# Interface mutations in a nanobody designed against a 4Fe-4S ferredoxin-type protein

The starting design is a 118-residue nanobody that sits against its target, a 4Fe-4S ferredoxin-type domain-containing protein, using all three CDR loops and the adjoining framework.

Target sequence: MANIIHYRNKCIGCGICYEMMPENWRMSKKDGKATLLKSVLKKDTSILPIHPAMIPEAQKVAKACPVKIIRVNEF

Starting design: EVQLVESGGGLVQPGGSLTLSCAASGSTSSIYLMAWYRQAPGKKRELVAGITRSGKLAYADSVKGRFTISRDNAKNSVYLQMNSLRAEDTAVYYCAVYVLGGDAAWHWGQGTLVTVSS

This is the structural model for those sequences.
């Protein structure tokens, strides 16, 4: 199992996460930042549990983020 | 493999302008993001600007309104137009690309020095 962790308040709106994983991300029209779909918001972080099969692609998205505000934590 | 060649750095007065260029060659078909980062002495490397494969732009707050990123897909090149330069823009500027594939990774140029000094 793993979580995608997104520090949304630090997002600059480049959209690479949406381009790579459009089923899990949308770009907000209100502030231009990425929204991690179906996530739980805790303080200023968005957290989404993902199936192990999603881990490789989620890790590629995390590496792609140019401000490195997406993490994949395995547990 | 992707190779990156940066050019355009140099010495410039405050308020001046420079254009940085970066040409990508090799296995360029899988480039998903092209970006400029910078690193001043004793500081962390930071994103300056990025442009995605679809043309979506992003800028660090510190450079918005002064810097413009653009690209030429036919040449696999990315540019950074830097206007209204300040002393705090002094840094080594790195071209970087994110390549998606079997070994998805960032590839980095060797950097070009920009010095803003009066």
């Amino acid at each position: 199992m793993a979580n995608i962790i997104h520090y949304r308040n630090k997002c600059i709106g480049c959209g690479i996460c949406y381009e790579m994983m459009p089923e899990n991300w949308r770009m907000s029209k209100k502030d231009g930042k990425a929204t991690l779909l179906k996530s739980v918001l805790k303080k200023d972080t968005s957290i989404l549990p993902i199936h192990p099969a999603m881990i490789p692609e989620a890790q590629k998205v995390a590496k792609a983020c140019p401000v490195k505000i997406i993490r994949v934590n395995e547990f | 493999e992707v190779q990156l060649v940066e050019s355009g750095g140099g010495l410039v007065q405050p308020g001046g302008s420079l254009t940085l260029s970066c040409a990508a060659s090799g296995s360029t078909s899988s480039i998903y993001l092209m970006a400029w980062y910078r690193q001043a002495p004793g500081k962390k490397r930071e994103l300056v600007a990025g442009i995605t494969r679809s043309g979506k732009l992003a800028y660090a707050d510190s450079v918005k309104g002064r810097f413009t990123i653009s690209r030429d897909n036919a040449k696999n090149s990315v540019y950074l137009q830097m206007n209204s330069l300040r002393a705090e823009d002094t840094a080594v500027y790195y071209c970087a690309v994110y390549v998606l594939g079997g070994d998805a990774a960032w590839h980095w140029g060797q950097g070009t020095l920009v010095t803003v000094s009066s």

Numbering is sequential along each chain and follows no antibody scheme. Binder Leu33 in CDR1, Tyr37 and Leu47 in the framework, and Trp106 in CDR3 gather around target Pro66. CDR2 lies along the target's Ile12–Gly15 loop and hydrogen bonds to its Glu19, while CDR3 meets target Met20, Lys60, Lys63 and Ala64. All structures, and all verdicts on binding, are computed rather than measured. Each mutant is built on the running best, initially the starting design, and its mutations are carried forward only where stated.

## 1. Lys56Val

The binder bearing Lys56Val is predicted to hold the target less well than the running best. In CDR2, Lys56 lies against target Cys14 and Gly15. A short, branched valine may not reach this loop, although the mutant yields no reliable pose to check.

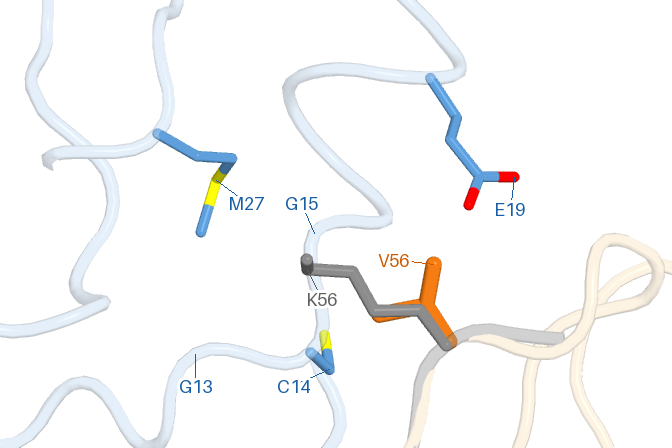
Lys56Val beside target Gly13, Cys14 and Gly15, with the old side chain gray, the new one orange and target residues blue. Dashes in these pictures mark polar contacts in a single prediction; the text counts only contacts that most of the models share.

## 2. Tyr98Glu + Ala104Tyr

Tyr98Glu + Ala104Tyr amounts to a large downgrade in predicted binding. In CDR3, Tyr98 rests on target Lys63 and Ala64, while Ala104 touches target Lys60 and hydrogen bonds through its backbone to target Lys63. The mutant cannot be placed with confidence, and either the new charge or the added bulk could be responsible.

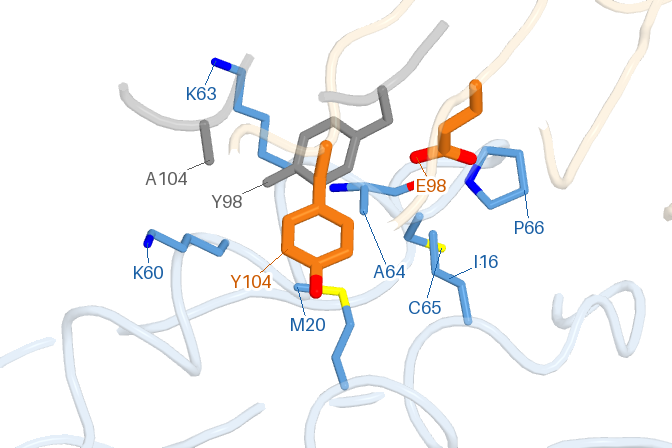
Tyr98Glu + Ala104Tyr near target Lys60, Lys63 and Ala64.

## 3. Leu33Arg + Tyr98Phe

The binder with Leu33Arg + Tyr98Phe is expected to bind far less avidly than the running best. Arginine puts a charge where Leu33 meets nonpolar target Pro66, and phenylalanine lacks the hydroxyl that links Tyr98 to the backbone of target Lys60. No dependable pose emerges, and the two effects cannot be separated.

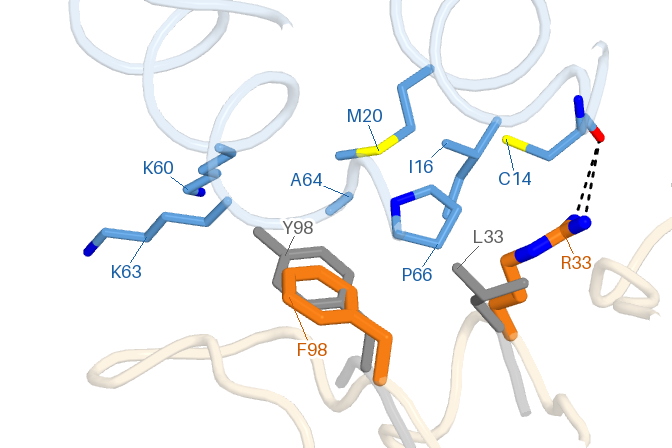
Leu33Arg + Tyr98Phe near target Lys60, Ala64 and Pro66.

## 4. Tyr98Ser

For Tyr98Ser, the prediction is much poorer binding. The mutant's placement is unresolved, but serine is probably too small to replace the ring against the target helix at Lys63 and Ala64.

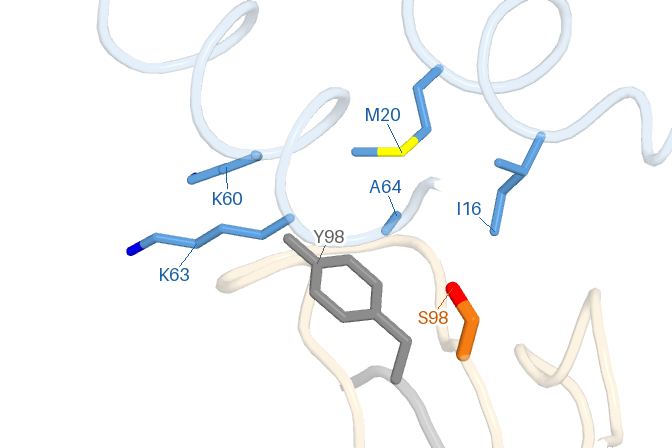
Tyr98Ser facing target Lys60, Lys63 and Ala64.

## 5. Tyr98Asn

With Tyr98Asn, modelled binding weakens. Asparagine can form hydrogen bonds but lacks the broad face that tyrosine presents to target Lys63 and Ala64. The pose is again uncertain, though this result and that for serine suggest that a polar group cannot stand in for the ring.

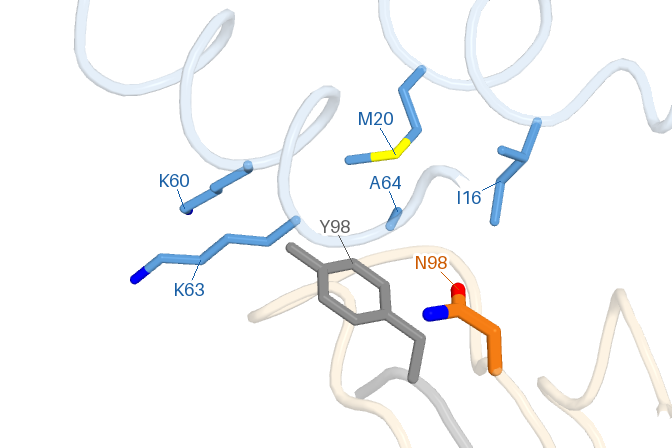
Tyr98Asn facing target Lys60, Lys63 and Ala64.

## 6. Leu33Ser + Ser54Asn

The computed outcome of Leu33Ser + Ser54Asn is a large loss of target engagement. Shortening Leu33 may uncover target Pro66, while lengthening Ser54 in CDR2 may disturb its hydrogen bond to target Glu19. Without a trustworthy pose, both explanations remain open.

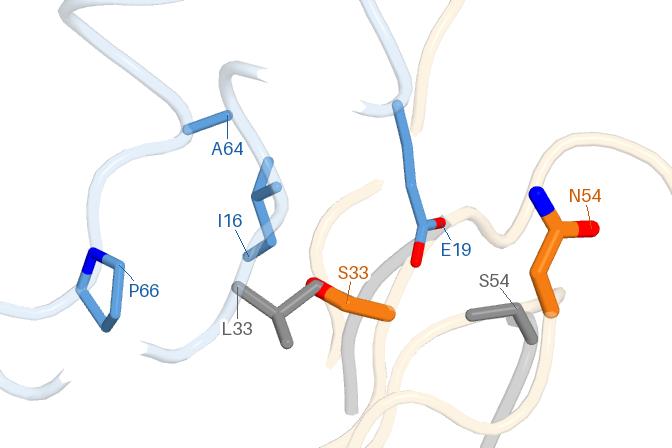
Leu33Ser + Ser54Asn with target Glu19 and Pro66.

## 7. Trp106Gln

The binder bearing Trp106Gln is predicted to hold the target far less well than the running best. Trp106 covers target Lys63, Ala64 and Pro66 and hydrogen bonds to the backbone of that lysine. Glutamine keeps a hydrogen-bond donor but presumably offers too little nonpolar surface; its own contacts cannot be assigned.

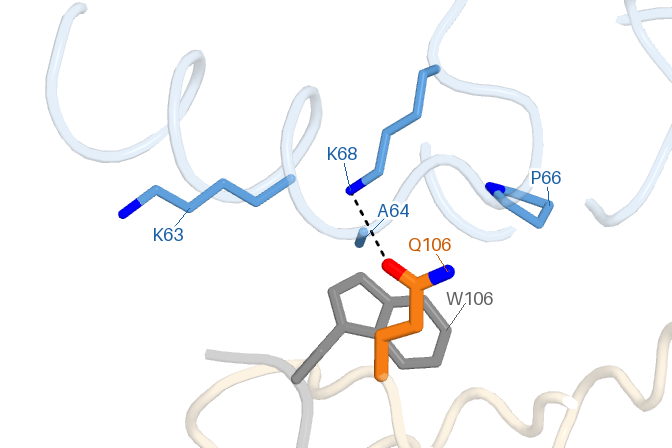
Trp106Gln beside target Lys63, Ala64 and Pro66.

## 8. Thr52Val

Thr52Val represents an upgrade in predicted binding. In CDR2, Thr52 touches and hydrogen bonds to target Glu19. Valine exchanges the hydroxyl for a methyl group and settles against target Cys14, plausibly a better partner for a nonpolar side chain.

The pose also shifts. Binder Tyr32 gains a hydrogen bond to the backbone of target Cys14, and binder Lys56 leaves that cysteine and bonds to the backbones of target Gly13 and Gly32. These gains appear to outweigh the loss of binder Ser54's bond to target Glu19 and binder Leu47's contact with target Pro66. The mutant becomes the running best.

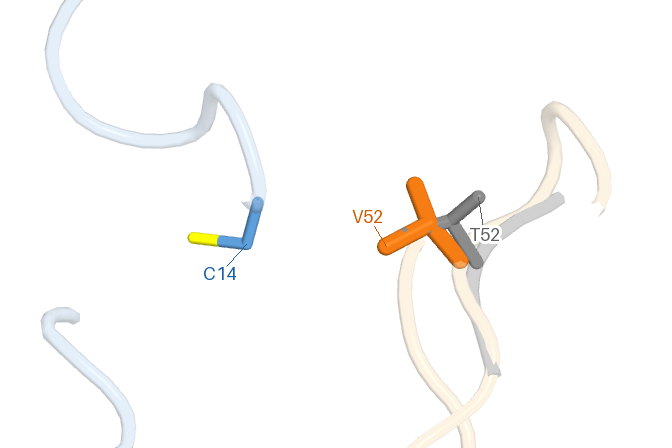
Thr52Val beside target Cys14, with the old binder laid onto the new pose.

## 9. Ser54Asp + Tyr98Phe

The binder with Ser54Asp + Tyr98Phe is expected to bind more avidly than the running best. In the shifted pose, Tyr98 touches target Ile16 and Ala64 without a hydrogen bond; phenylalanine keeps both contacts and adds target Met20. Neither residue at binder position 54 makes a lasting contact. Elsewhere, binder Leu33 loses target Pro66, and binder Trp106 loses its bond to the backbone of target Lys63.

A less polar ring may suit this patch, but the aspartate could also contribute. Tyr98Phe fares differently in mutant 3, where both the parent pose and the accompanying mutation differ. Both mutations are carried forward.

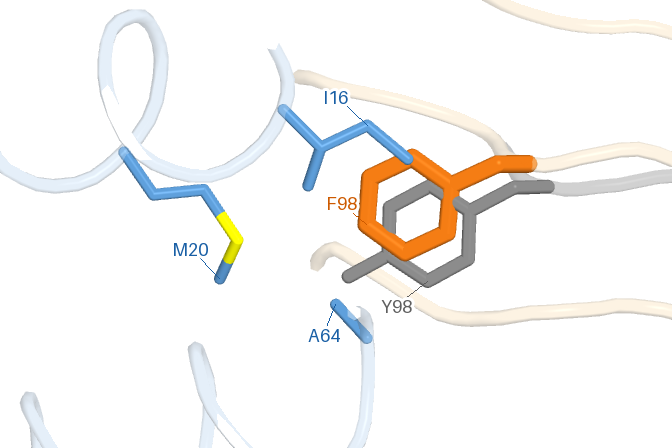
Tyr98Phe among target Ile16, Met20 and Ala64.

## 10. Leu33Phe + Ala104Pro

For Leu33Phe + Ala104Pro, the prediction is better binding. Leu33 now touches only target Cys14, whereas phenylalanine also reaches target Ile16 and Pro66. Ala104 merely grazes target Met20, whereas proline rests against it and may stiffen CDR3. Each adds nonpolar contact, so neither can be credited alone. Both join the running best.

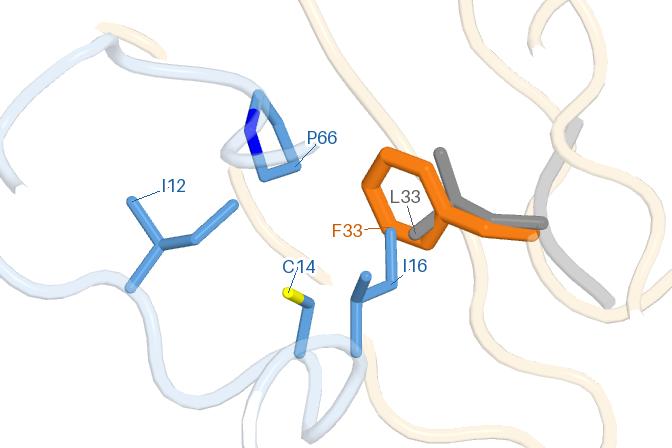
Leu33Phe among target Ile12, Cys14, Ile16 and Pro66.

## 11. Phe33Ala

With Phe33Ala, modelled binding weakens. Alanine sustains none of the ring's contacts with target Cys14, Ile16 and Pro66, and binder Tyr37 loses its hydrogen bond to the backbone of that proline. Binder Leu47 trades target Val67 for Pro66, and binder Trp106 picks up target Ile16, apparently without compensating. This supports a contribution from the Phe33 ring itself.

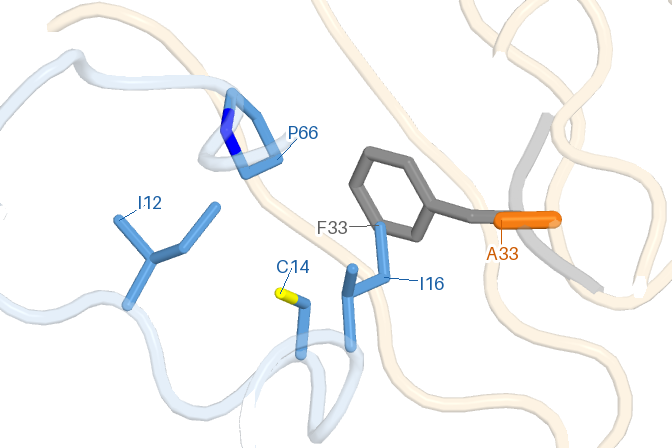
Phe33Ala among target Ile12, Cys14, Ile16 and Pro66.

## 12. Pro104Lys

The computed outcome of Pro104Lys is a large loss of target engagement. Proline leans on target Met20, while lysine finds no consistent partner. That contact alone hardly explains so large an effect, and a more flexible CDR3 may contribute.

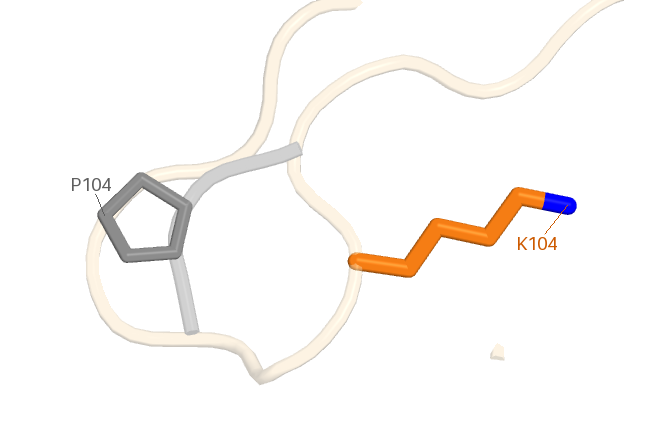
Pro104Lys, with the old binder laid onto the new pose and no target residue close enough to be drawn.

## 13. Val52Trp + Trp106Val

The binder bearing Val52Trp + Trp106Val is predicted to hold the target far less well than the running best. Tryptophan may crowd the site where Val52 meets target Cys14. Trp106 now spans target Ala64 and Pro66 and hydrogen bonds to the alanine's backbone, a role that valine is unlikely to fill. No reliable pose distinguishes these explanations.

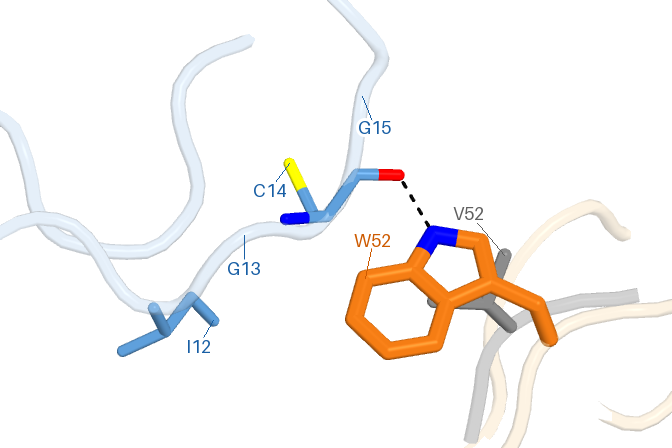
Val52Trp beside target Ile12, Gly13, Cys14 and Gly15.

## 14. Trp106Tyr

Trp106Tyr amounts to a large downgrade in predicted binding. Tyrosine preserves both the contact and the backbone hydrogen bond with target Ala64 but no longer covers target Pro66. Binder Tyr37 also loses its bond to that proline, and binder Pro104 parts from target Met20. The breadth of tryptophan's double ring therefore seems important even when its hydrogen bond is replaced.

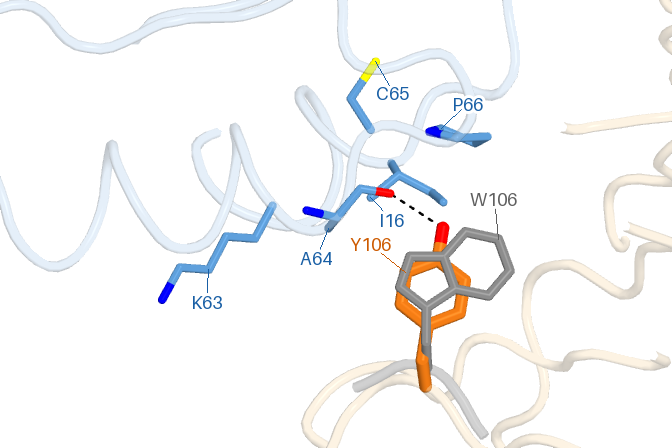
Trp106Tyr near target Ile16, Ala64 and Pro66.

## 15. Trp106Leu

The binder with Trp106Leu is expected to bind far less avidly than the running best. Leucine gives up target Ala64 and Pro66 without finding another stable contact, and binder Tyr37 again loses its bond to the proline's backbone. Hydrophobicity alone appears insufficient here.

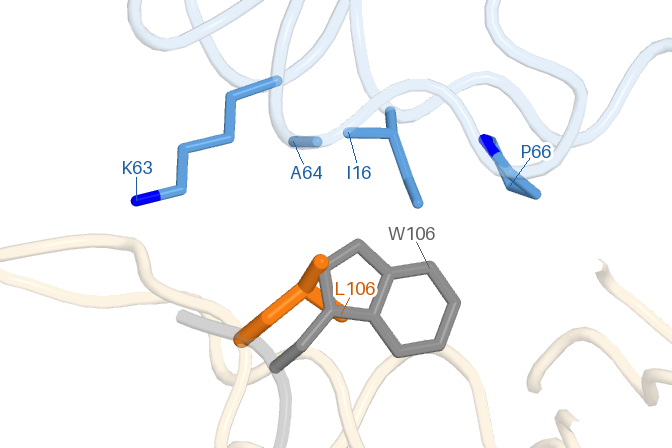
Trp106Leu near target Lys63, Ala64 and Pro66.

## 16. Phe98Ser + Trp106Arg

For Phe98Ser + Trp106Arg, the prediction is much poorer binding. Together, the original rings cover target Ile16, Met20, Ala64 and Pro66. A small polar residue and a charged one probably match this nonpolar surface badly, although the pose is uncertain and their shares of the loss are unknown.

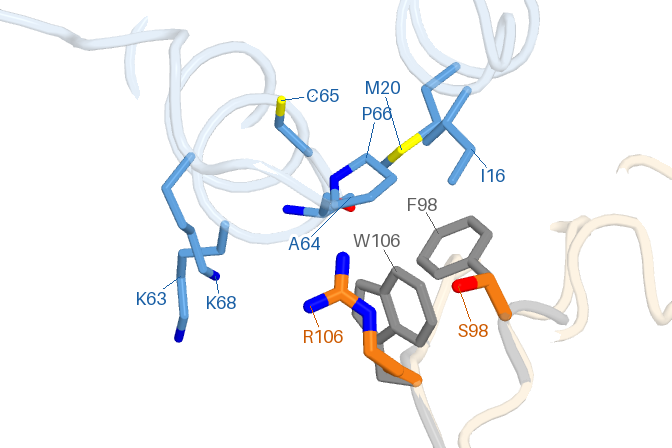
Phe98Ser + Trp106Arg laid onto the earlier design's pose, near target Ile16, Met20, Ala64 and Pro66.

## 17. Ala58Tyr + Trp106Phe

With Ala58Tyr + Trp106Phe, modelled binding weakens sharply. In CDR2, Tyr58 touches target Ile12, as alanine does. Phe106 keeps contact with target Ala64 and gains target Ile16, but loses the backbone hydrogen bond and the contact with target Pro66. Other Trp106 replacements make this the likelier cause, though Ala58Tyr is not tested alone.

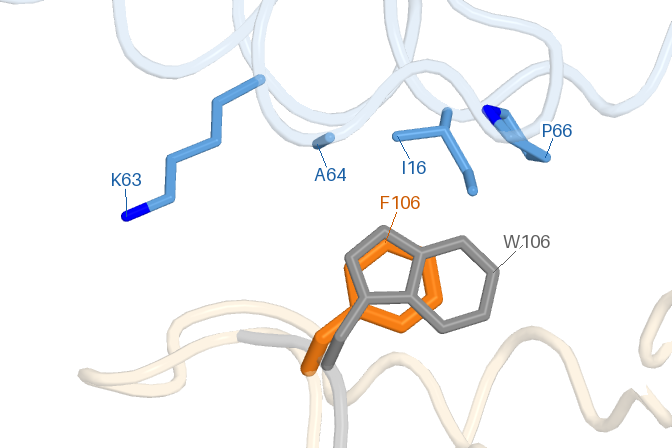
Trp106Phe near target Ile16, Ala64 and Pro66.

## The final design and what the target favors

The overall best is mutant 10, which carries Leu33Phe + Thr52Val + Ser54Asp + Tyr98Phe + Ala104Pro. It is predicted to bind far better than the starting design, and its interface is modelled with confidence.

Final design: EVQLVESGGGLVQPGGSLTLSCAASGSTSSIYFMAWYRQAPGKKRELVAGIVRDGKLAYADSVKGRFTISRDNAKNSVYLQMNSLRAEDTAVYYCAVFVLGGDPAWHWGQGTLVTVSS

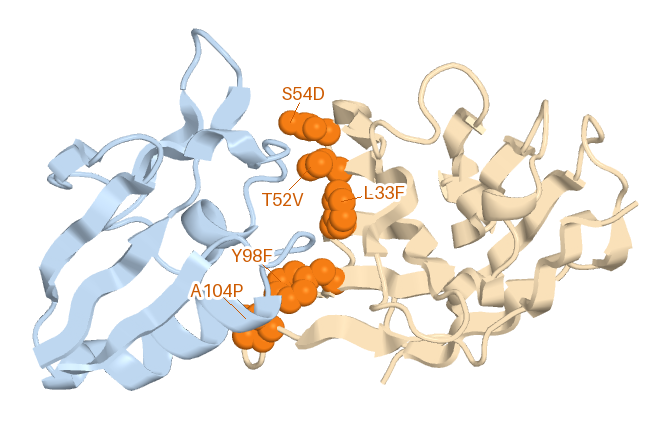
The final complex, with the target pale blue, the binder pale orange and side chains that differ from the start as orange spheres.

The predictions favor aromatic cover of the target's nonpolar surface. Binder Phe33 spans target Cys14, Ile16 and Pro66, and binder Phe98 spans target Ile16, Met20 and Ala64. Binder Trp106 combines contact with target Pro66 and a hydrogen bond to the backbone of target Ala64, and every mutant lacking it fares far worse. Compact nonpolar residues are favored alongside these rings, with Val52 on target Cys14 and Pro104 on target Met20.

The final hydrogen bonds all go to the target's backbone, with binder Tyr32, Tyr37 and Lys56 joining Trp106, although neither tyrosine is tested by mutation. The predictions argue against replacing Trp106, shrinking position 33, or placing small polar residues at 98, lysine at 104 or, at least in the starting pose, valine at 56.